Antibody Fv variants against ribosomal protein eL38

The target is large ribosomal subunit protein eL38 from Dikarya.

Target sequence: MAREITDIKQFLELTRRADVKTATVKINKKLNKAGKPFRQTKFKVRGSSSLYTLVINDAGKAKKLIQSLPPTLKVNRL

Starting antibody Fv, numbered sequentially along each chain: VH: QVQLVQSGAEVKKPGASVKVSCKAFGYTFTKHVMHWVRQAPGQGLEWVGWIYPPNGRTRYAQKFQGRVTMTRDTSISTAYMELSRLRSDDTAVYYCARLPFLEGQIDDSWGQGTMVTVSS VL: DIQMTQSPSSVSASVGDRVTIACQASQYVSSFLNWYQQRPGKAPQLLIYKASNLYSGVPSRFSGSGSGTDFTLTINSLQPEDFATYYCQQDFYFPFTFGGGTKLEIK

This is the structural model for those sequences.
Amino acid sequence: MAREITDIKQFLELTRRADVKTATVKINKKLNKAGKPFRQTKFKVRGSSSLYTLVINDAGKAKKLIQSLPPTLKVNRL
Amino acid sequence: QVQLVQSGAEVKKPGASVKVSCKAFGYTFTKHVMHWVRQAPGQGLEWVGWIYPPNGRTRYAQKFQGRVTMTRDTSISTAYMELSRLRSDDTAVYYCARLPFLEGQIDDSWGQGTMVTVSS
Amino acid sequence: DIQMTQSPSSVSASVGDRVTIACQASQYVSSFLNWYQQRPGKAPQLLIYKASNLYSGVPSRFSGSGSGTDFTLTINSLQPEDFATYYCQQDFYFPFTFGGGTKLEIK
């Protein structure tokens, strides 16, 4: 089951679950409505029955989140 | 019984380096994160960083970034913390510890501590 | 870094008293807050994990509460062995950070 998470705090809580072993981090360059570039970061974690996705449009918050991921979590960067 | 046994006290001059060892007993060393925490005399606790033994991944508090190196030898179940360019305010007891972190893995094991004294 | 502020910094109490120690995080830490006891000359020992869960072997006179930024450790009916220093610690964001400690002394 795929689930979208919008709250960074809820996402961090998910990474602490015993059944969460892997994450995928993908950074895309996109344009906003004003035509200015920004970095969108997608974080995906897989639990035993669900895939959770968090989308972060703020590069600073995305960097902070990457730095807060558990060391036991296997992180695949795309 | 989980037991963490640390190397003995060290006296160092400013500018030197120190390497503290922590040998683990009574659990699977490669299944738990190892933390390092220090305590200056009469002061509170300060987290230095962690290492994950199976892959050697580390995270250090920013204060120590560039001066601390954490390593391990999985063949002897031993973690190491090396602190370089020592200053007098690095004088502290340094602990290795297993701390609570992940759901279902509620750890609480501490080494006996290693006193590191930095004096001229 | 998340600053953890403990109050009071020290407290003087008698055996049998009820003591409450507060801990405030400078940012939201969910319930990822632990409490430790440290007796003189000893390593710290875990009392409470995830704000309110009593660690195995810890007497039931200890309890923890709170979520988000404000947390409390309560010790009911103090015993002689409870005279120690108490630390809160958040483990939600790196670096993990400890409070400054609360020293509990006999009156």

Every structure and binding effect described here is inferred by computation, and none has been observed in an experiment.

Q: Light-chain Ser30 lies against target Glu13 and hydrogen bonds to it. What does Ser30Leu do?

A: Computed binding goes down sharply from the starting design, which remains the baseline. The candidate cannot be placed reliably on the target, so its contacts are unknown. Leucine has no hydroxyl to offer Glu13 and is probably a poor neighbour for a carboxylate.

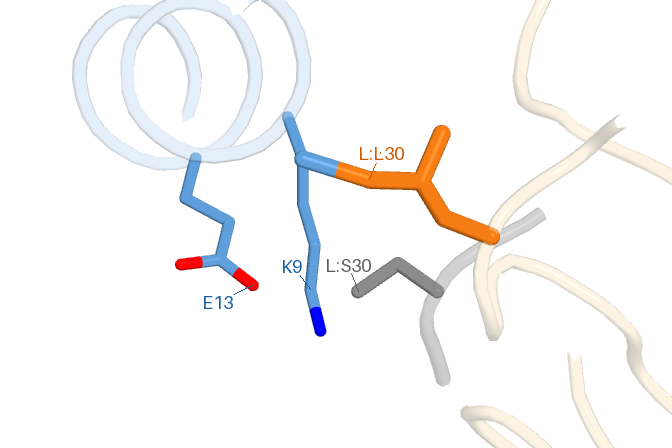
Light-chain Ser30Leu, with the old side chain in gray, the new one in orange, and target Lys9 and Glu13 in blue. Throughout, dashed lines are the polar contacts of just the one model drawn; some don't hold up in repeat predictions, and the text doesn't count them.

Q: Heavy-chain Tyr52 rests on target Pro71 and Thr72, and light-chain Phe32 on target Glu13 and Arg16. How does heavy-chain Tyr52Ser/light-chain Phe32Asp fare?

A: It is predicted to bind worse, and no trustworthy model of the complex emerges. Removing two aromatic rings probably costs packing surface, though the loss cannot be divided between them.

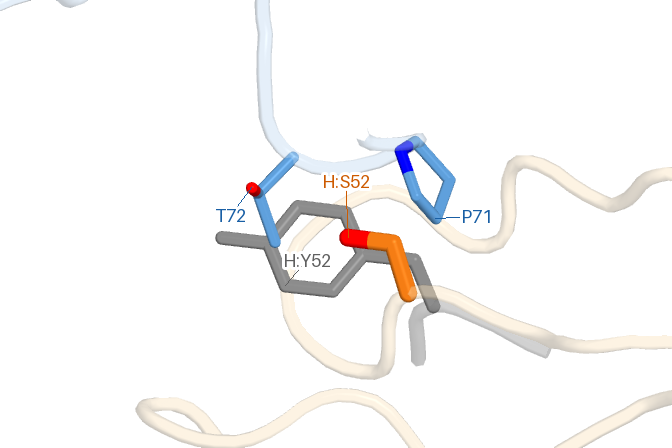
Heavy-chain Tyr52Ser beside target Pro71 and Thr72.

Q: Light-chain Asp91 hydrogen bonds to target Arg16 through its backbone. What happens with Asp91Ala?

A: This candidate is superior by the score and becomes the baseline. Alanine keeps the bond, which needs no particular side chain. Light-chain Tyr28 gains a hydrogen bond to target Glu13, while heavy-chain Arg57 loses one to the backbone of target Leu73. Aspartate made no salt bridge with Arg16, so its charge may have been a burden at the interface.

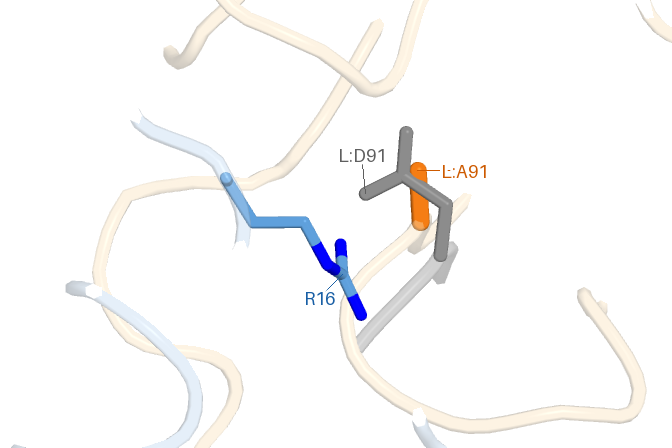
Light-chain Asp91Ala beside target Arg16.

Q: Heavy-chain Tyr52 covers target Pro71 and Thr72, and light-chain Phe94 meets target Ser68. What comes of heavy-chain Tyr52Trp/light-chain Phe94Trp?

A: Computed binding goes up, and both substitutions join the baseline. Heavy-chain Trp52 keeps the old packing and adds a hydrogen bond to the Pro71 backbone, while light-chain Trp94 reaches both Ser68 and Pro71. Heavy-chain Phe101 gains a backbone hydrogen bond to target Arg16, although heavy-chain Val33 eases off Pro71. Broad indole rings plausibly suit a proline surface, but neither substitution can be credited alone.

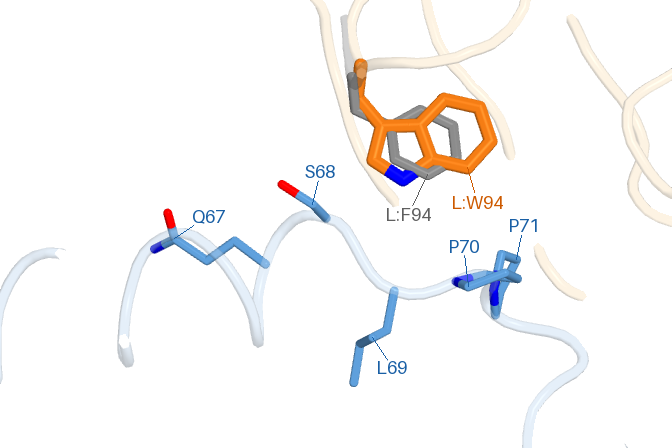
Light-chain Phe94Trp along the target stretch from Gln67 to Pro71.

Q: Light-chain Ser30 still hydrogen bonds to target Glu13. What if Ser30Gly removes the side chain?

A: The candidate is inferior by the score. Glycine only grazes Glu13, and the hydrogen bond is gone. Nearby, light-chain Tyr93 trades target Leu12 for Ser68, which light-chain Trp94 releases. Since both a larger and a smaller residue fall short, serine's hydroxyl seems to be what matters.

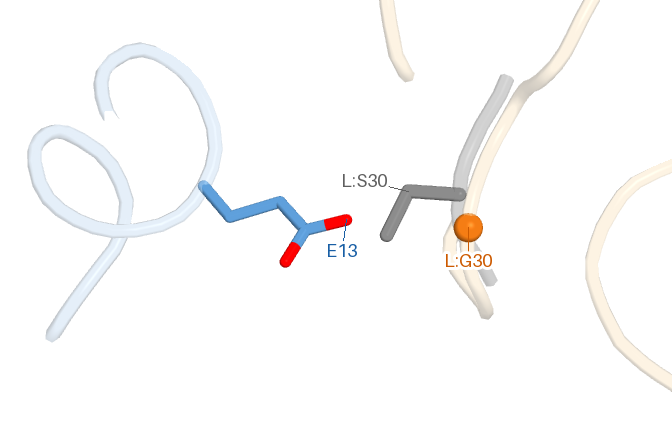
Light-chain Ser30Gly next to target Glu13.

Q: Heavy-chain Val33 now only brushes target Pro71 and Thr72. Light-chain Phe92 spans target Lys9, Leu12 and Glu13, and its backbone bonds to Arg16. What does heavy-chain Val33Gly/light-chain Phe92Ile do?

A: Computed binding goes down. The antibody shifts on the target, and heavy-chain Trp52 loses its bond to Pro71 as other hydrogen bonds form. Heavy-chain Gly33 makes no lasting contact, and light-chain Ile92 keeps only Leu12. A branched side chain may cover this helix less well than a ring, though the glycine could also contribute.

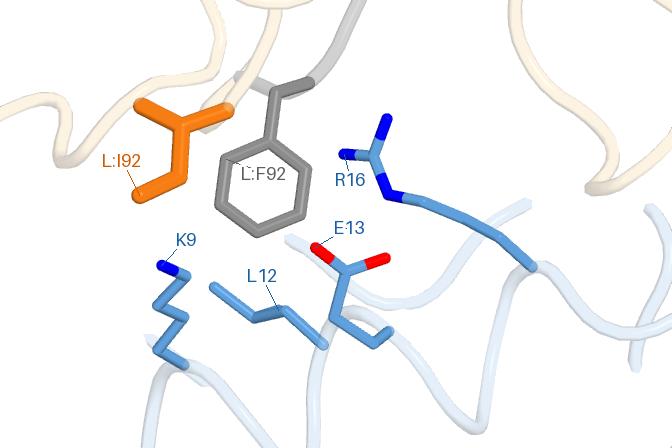
Light-chain Phe92Ile with target Lys9, Leu12, Glu13 and Arg16.

Q: Heavy-chain Phe101 and Glu103 both press against target Arg16 and bond to it through their backbones, while also touching target Pro71 and Arg17, respectively. How does Phe101Trp/Glu103Gly compare?

A: It is predicted to bind far worse. Trp101 retains only packing against Arg16, Gly103 has no stable contact, and the intervening heavy-chain Leu102 lets go of Arg16. Glycine may make the loop too flexible, or tryptophan may fit it poorly.

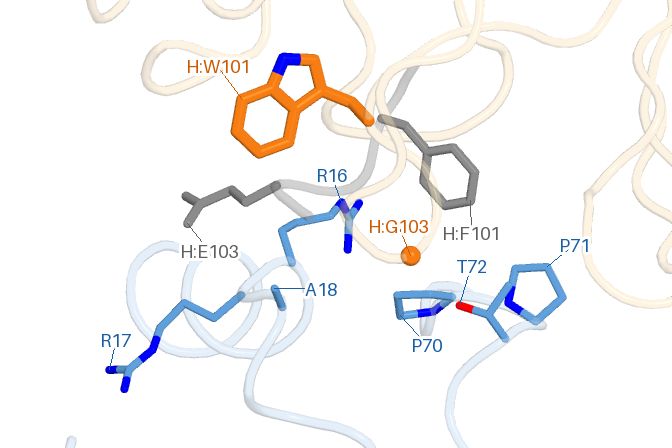
Heavy-chain Phe101Trp/Glu103Gly with target Arg16 to Ala18 and Pro70 to Thr72.

Q: Heavy-chain Trp50 sits against target Pro71, and light-chain Phe32 against target Arg16. What follows from heavy-chain Trp50Arg/light-chain Phe32Ser?

A: Computed binding goes down steeply. Heavy-chain Arg50 still meets Pro71, but light-chain Ser32 scarcely reaches Arg16, which also loses its bond with heavy-chain Phe101. The loss of aromatic surface at either site could be responsible.

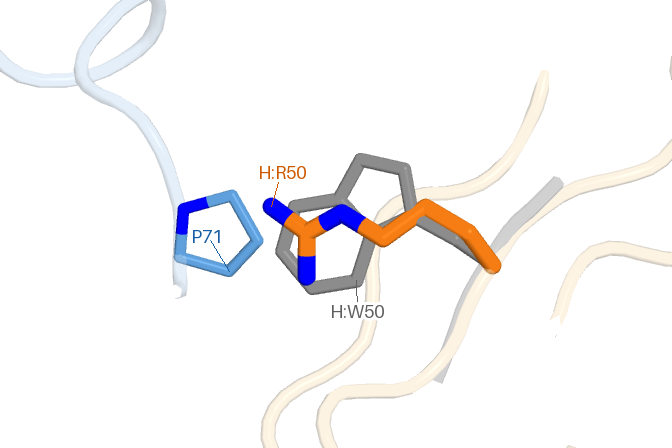
Heavy-chain Trp50Arg beside target Pro71.

Q: Heavy-chain Arg59 lies along target Gln67 and bonds to its backbone, while light-chain Ser30 bonds to target Glu13. What about heavy-chain Arg59Ser/light-chain Ser30Arg?

A: By the score, this pair is far inferior. Light-chain Arg30 forms a salt bridge with Glu13, but light-chain Tyr28 loses its bond to that residue, and heavy-chain Ser59 is out of steady contact. The new charge pair apparently cannot repay the lost hydrogen bonds.

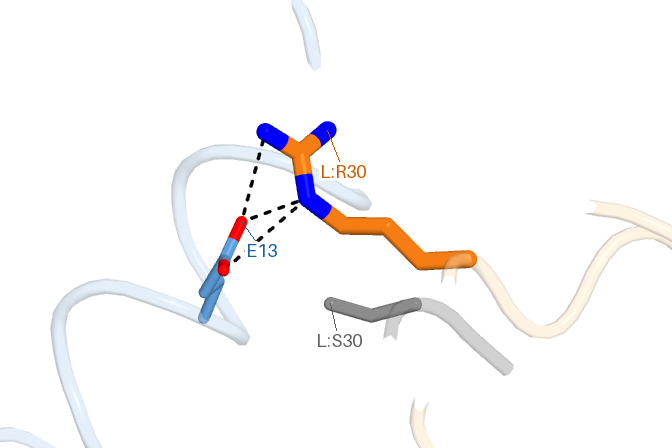
Light-chain Ser30Arg next to target Glu13.

Q: Heavy-chain Leu102 contacts target Arg16, Pro70 and Thr72, and light-chain Tyr93 contacts target Leu12. What does heavy-chain Leu102Thr/light-chain Tyr93Leu do?

A: The candidate is predicted to bind better, and both substitutions are carried into the baseline. Heavy-chain Thr102 keeps Arg16 and Pro70, while light-chain Leu93 only skims the target. The gains lie nearby: heavy-chain Glu103 settles against target Ala18 and bonds to its backbone, and heavy-chain Gln105 reaches Thr72. Some packing against Arg16 is lost. The smaller threonine may let its loop seat differently, but its effect is not isolated.

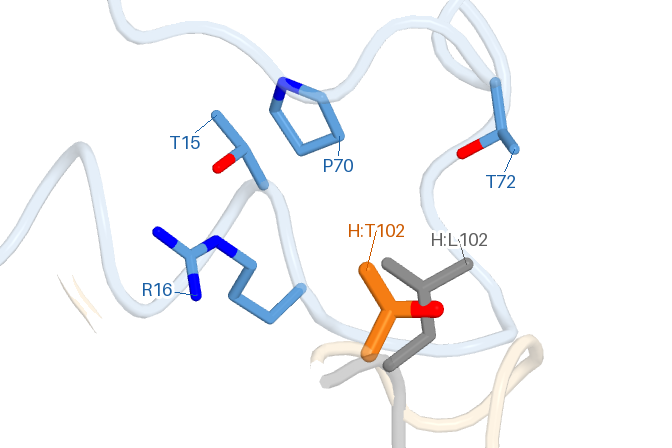
Heavy-chain Leu102Thr among target Thr15, Arg16, Pro70 and Thr72.

Q: Heavy-chain Trp52 covers target Pro71 and Thr72 and bonds to the Pro71 backbone. How does Trp52Ile fare?

A: Computed binding goes down a long way. Isoleucine touches Pro71 but loses Thr72 and the hydrogen bond, and heavy-chain Arg59 loses its bond to target Gln67. This single substitution suggests that hydrophobicity is insufficient here, and that the site favors a broad ring with a hydrogen bond donor.

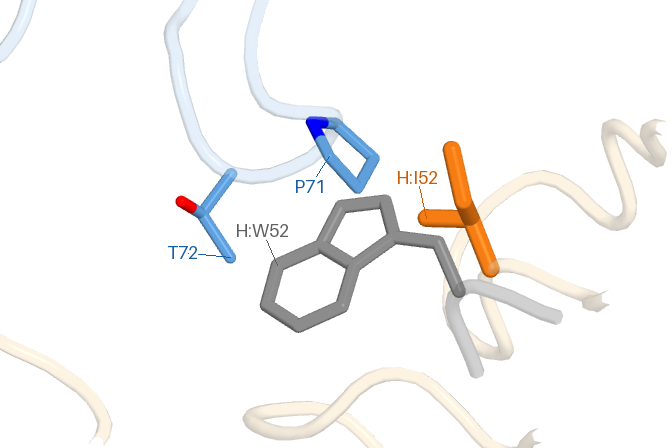
Heavy-chain Trp52Ile beside target Pro71 and Thr72.

Q: Heavy-chain Arg57 has only glancing contact with target Ile66, Leu69 and Pro71, and heavy-chain Gln105 leans on target Thr72. What happens with Arg57Asp/Gln105Gly?

A: The result is inferior by the score. Neither new residue stays in touch with the target. Heavy-chain Thr102 also leaves target Pro70, and heavy-chain Glu103 loses its bond to target Ala18. Glycine may unsettle that loop, though the charge reversal could matter too.

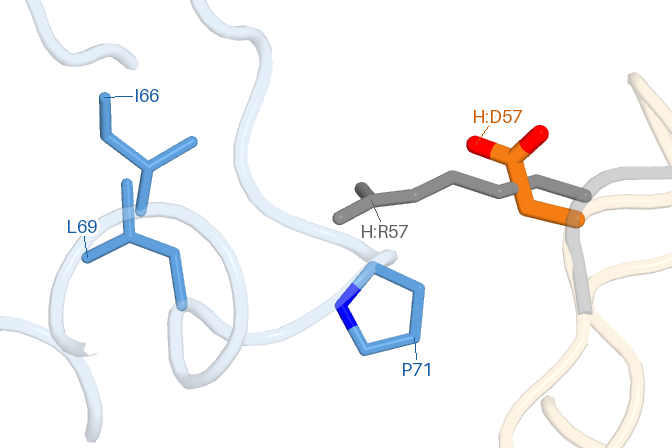
Heavy-chain Arg57Asp with target Ile66, Leu69 and Pro71.

Q: Heavy-chain Glu103 pairs backbone to backbone with target Arg16, lies against Arg17 and Ala18, and bonds to the Ala18 backbone. What does Glu103Ile do?

A: It is predicted to bind much worse. Isoleucine keeps the backbone pairing and contacts Arg16 and Arg17, but its side chain cannot bond to Ala18. Heavy-chain Thr102 and Gln105 lose target Pro70 and Thr72, respectively, so the carboxylate probably helps position the whole loop.

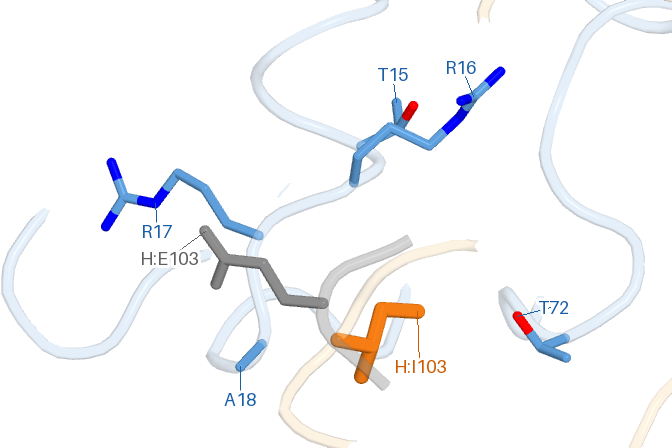
Heavy-chain Glu103Ile with target Thr15 to Ala18 and Thr72.

Q: Light-chain Phe32 meets target Glu13 and Arg16, and light-chain Trp94 meets target Ser68. How does Phe32Trp/Trp94Thr compare?

A: Computed binding is about unchanged, and the baseline stays. Trp32 keeps Arg16, Thr94 has no persistent contact, and heavy-chain Arg57 picks up target Pro71. Both substitutions may be tolerated, or a gain at one may offset a loss at the other.

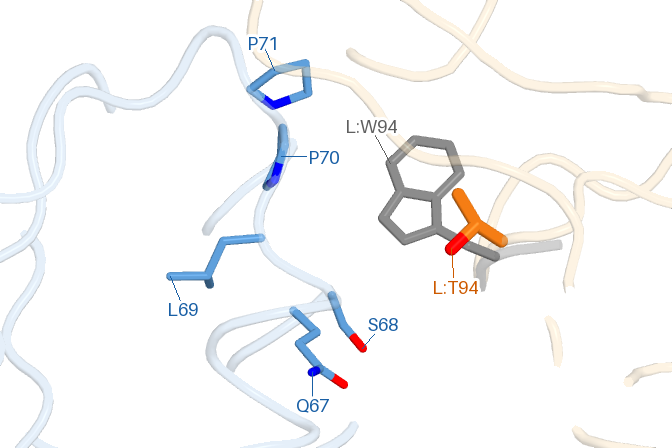
Light-chain Trp94Thr along target Gln67 to Pro71.

Q: Light-chain Ser30 retains its hydrogen bond to target Glu13. What does Ser30Leu do on the present baseline?

A: Again it is far inferior by the score. Leucine lies against target Lys9 and Glu13, but Glu13 loses its hydrogen bonds from both this position and light-chain Tyr28. Covering a charged group while removing its polar partners is the likely cost.

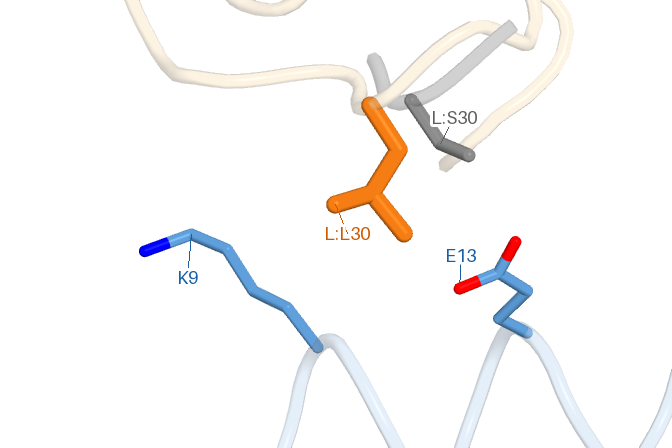
Light-chain Ser30Leu beside target Lys9 and Glu13.

Q: Heavy-chain Glu103 engages target Arg16 to Ala18, while light-chain Phe92 covers target Lys9, Leu12 and Glu13 and bonds to Arg16. What comes of heavy-chain Glu103Arg/light-chain Phe92Pro?

A: Computed binding goes down greatly, with no dependable structure from which to read contacts. Arginine may be repelled by target Arg16 and Arg17, and proline may distort the light-chain loop.

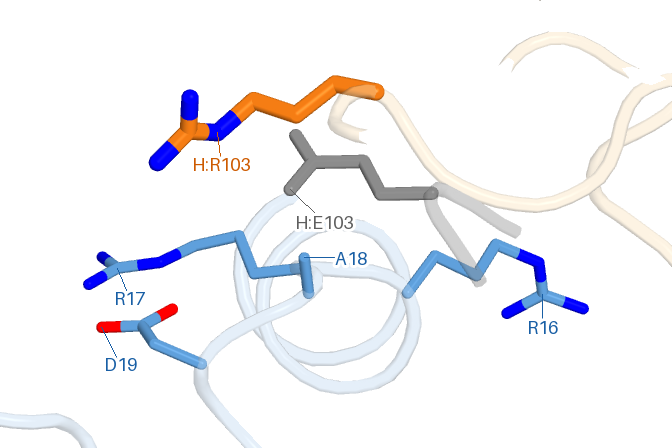
Heavy-chain Glu103Arg with target Arg16, Arg17, Ala18 and Asp19.

Q: Heavy-chain Glu103 bonds to the backbones of target Arg16 and Ala18, and light-chain Phe32 rests on target Glu13 and Arg16. What about heavy-chain Glu103Asp/light-chain Phe32Ser?

A: This candidate is predicted to bind worse. Heavy-chain Asp103 keeps the charge and the Arg16 bond but lacks the Ala18 bond, perhaps because it is too short. Light-chain Ser32 makes no steady contact, so the missing ring is an equally plausible cause.

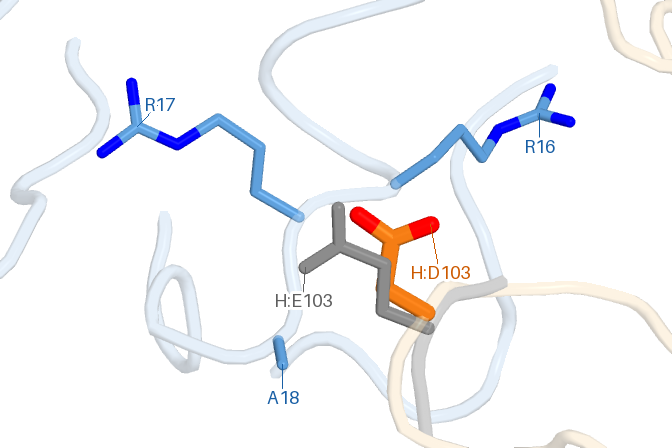
Heavy-chain Glu103Asp beside target Arg16, Arg17 and Ala18.

Q: Heavy-chain Glu103 carries a negative charge alongside target Arg16, Arg17 and Ala18. What happens with Glu103Gln, which is similar in size but neutral?

A: Computed binding goes down. Glutamine makes only faint contact with those residues, and heavy-chain Phe101, Thr102 and Gln105 each lose a contact as well. Length alone seems insufficient, and the charge probably helps hold the loop near the two arginines.

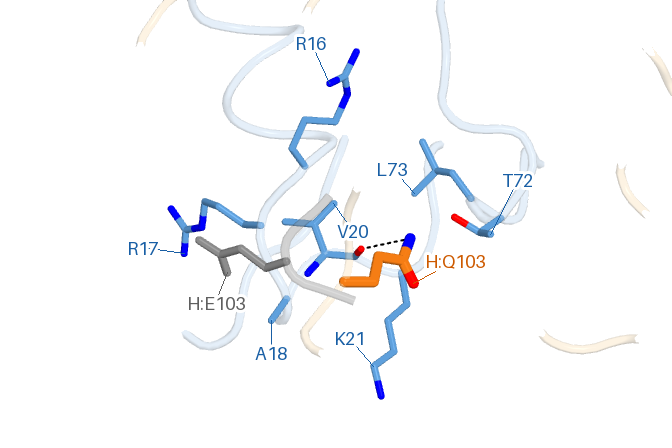
Heavy-chain Glu103Gln with nearby target residues, including Arg16, Arg17, Ala18 and Thr72.

The best design overall combines heavy-chain Tyr52Trp/Leu102Thr with light-chain Asp91Ala/Tyr93Leu/Phe94Trp. It is predicted to bind far better than the start, and its interface is modelled with confidence.

Final sequence: VH: QVQLVQSGAEVKKPGASVKVSCKAFGYTFTKHVMHWVRQAPGQGLEWVGWIWPPNGRTRYAQKFQGRVTMTRDTSISTAYMELSRLRSDDTAVYYCARLPFTEGQIDDSWGQGTMVTVSS VL: DIQMTQSPSSVSASVGDRVTIACQASQYVSSFLNWYQQRPGKAPQLLIYKASNLYSGVPSRFSGSGSGTDFTLTINSLQPEDFATYYCQQAFLWPFTFGGGTKLEIK

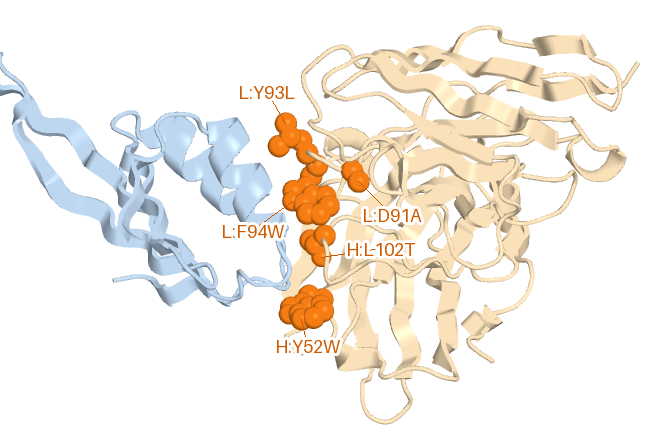
The final complex, with the target in pale blue, the binder in pale orange, and side chains that differ from the start as orange spheres.

The predictions favor a binder that grips two target patches, Lys9 to Ala18 and Gln67 to Thr72. On the first, target Arg16 is held by the backbones of heavy-chain Phe101 and Glu103 and light-chain Ala91 and Phe92. Glutamate is preferred at heavy-chain position 103, apparently for both reach and charge, whereas alanine outperforms aspartate at light-chain position 91. Target Glu13 favors the hydroxyls of light-chain Ser30 and Tyr28. Aromatic rings at light-chain positions 32 and 92 also appear useful, though that evidence comes from paired substitutions.

On the second patch, the predictions favor heavy-chain Trp52 over target Pro71, probably supported by heavy-chain Trp50, with heavy-chain Arg59 bonding to target Gln67. Heavy-chain Thr102 bridges the patches, and light-chain position 94 may be more forgiving. The changes to avoid most clearly are aliphatic replacements for the hydrogen-bonding side chains at light-chain position 30 and heavy-chain positions 52 and 103. Cutting interface residues down to glycine or serine also consistently accompanies weaker predicted binding.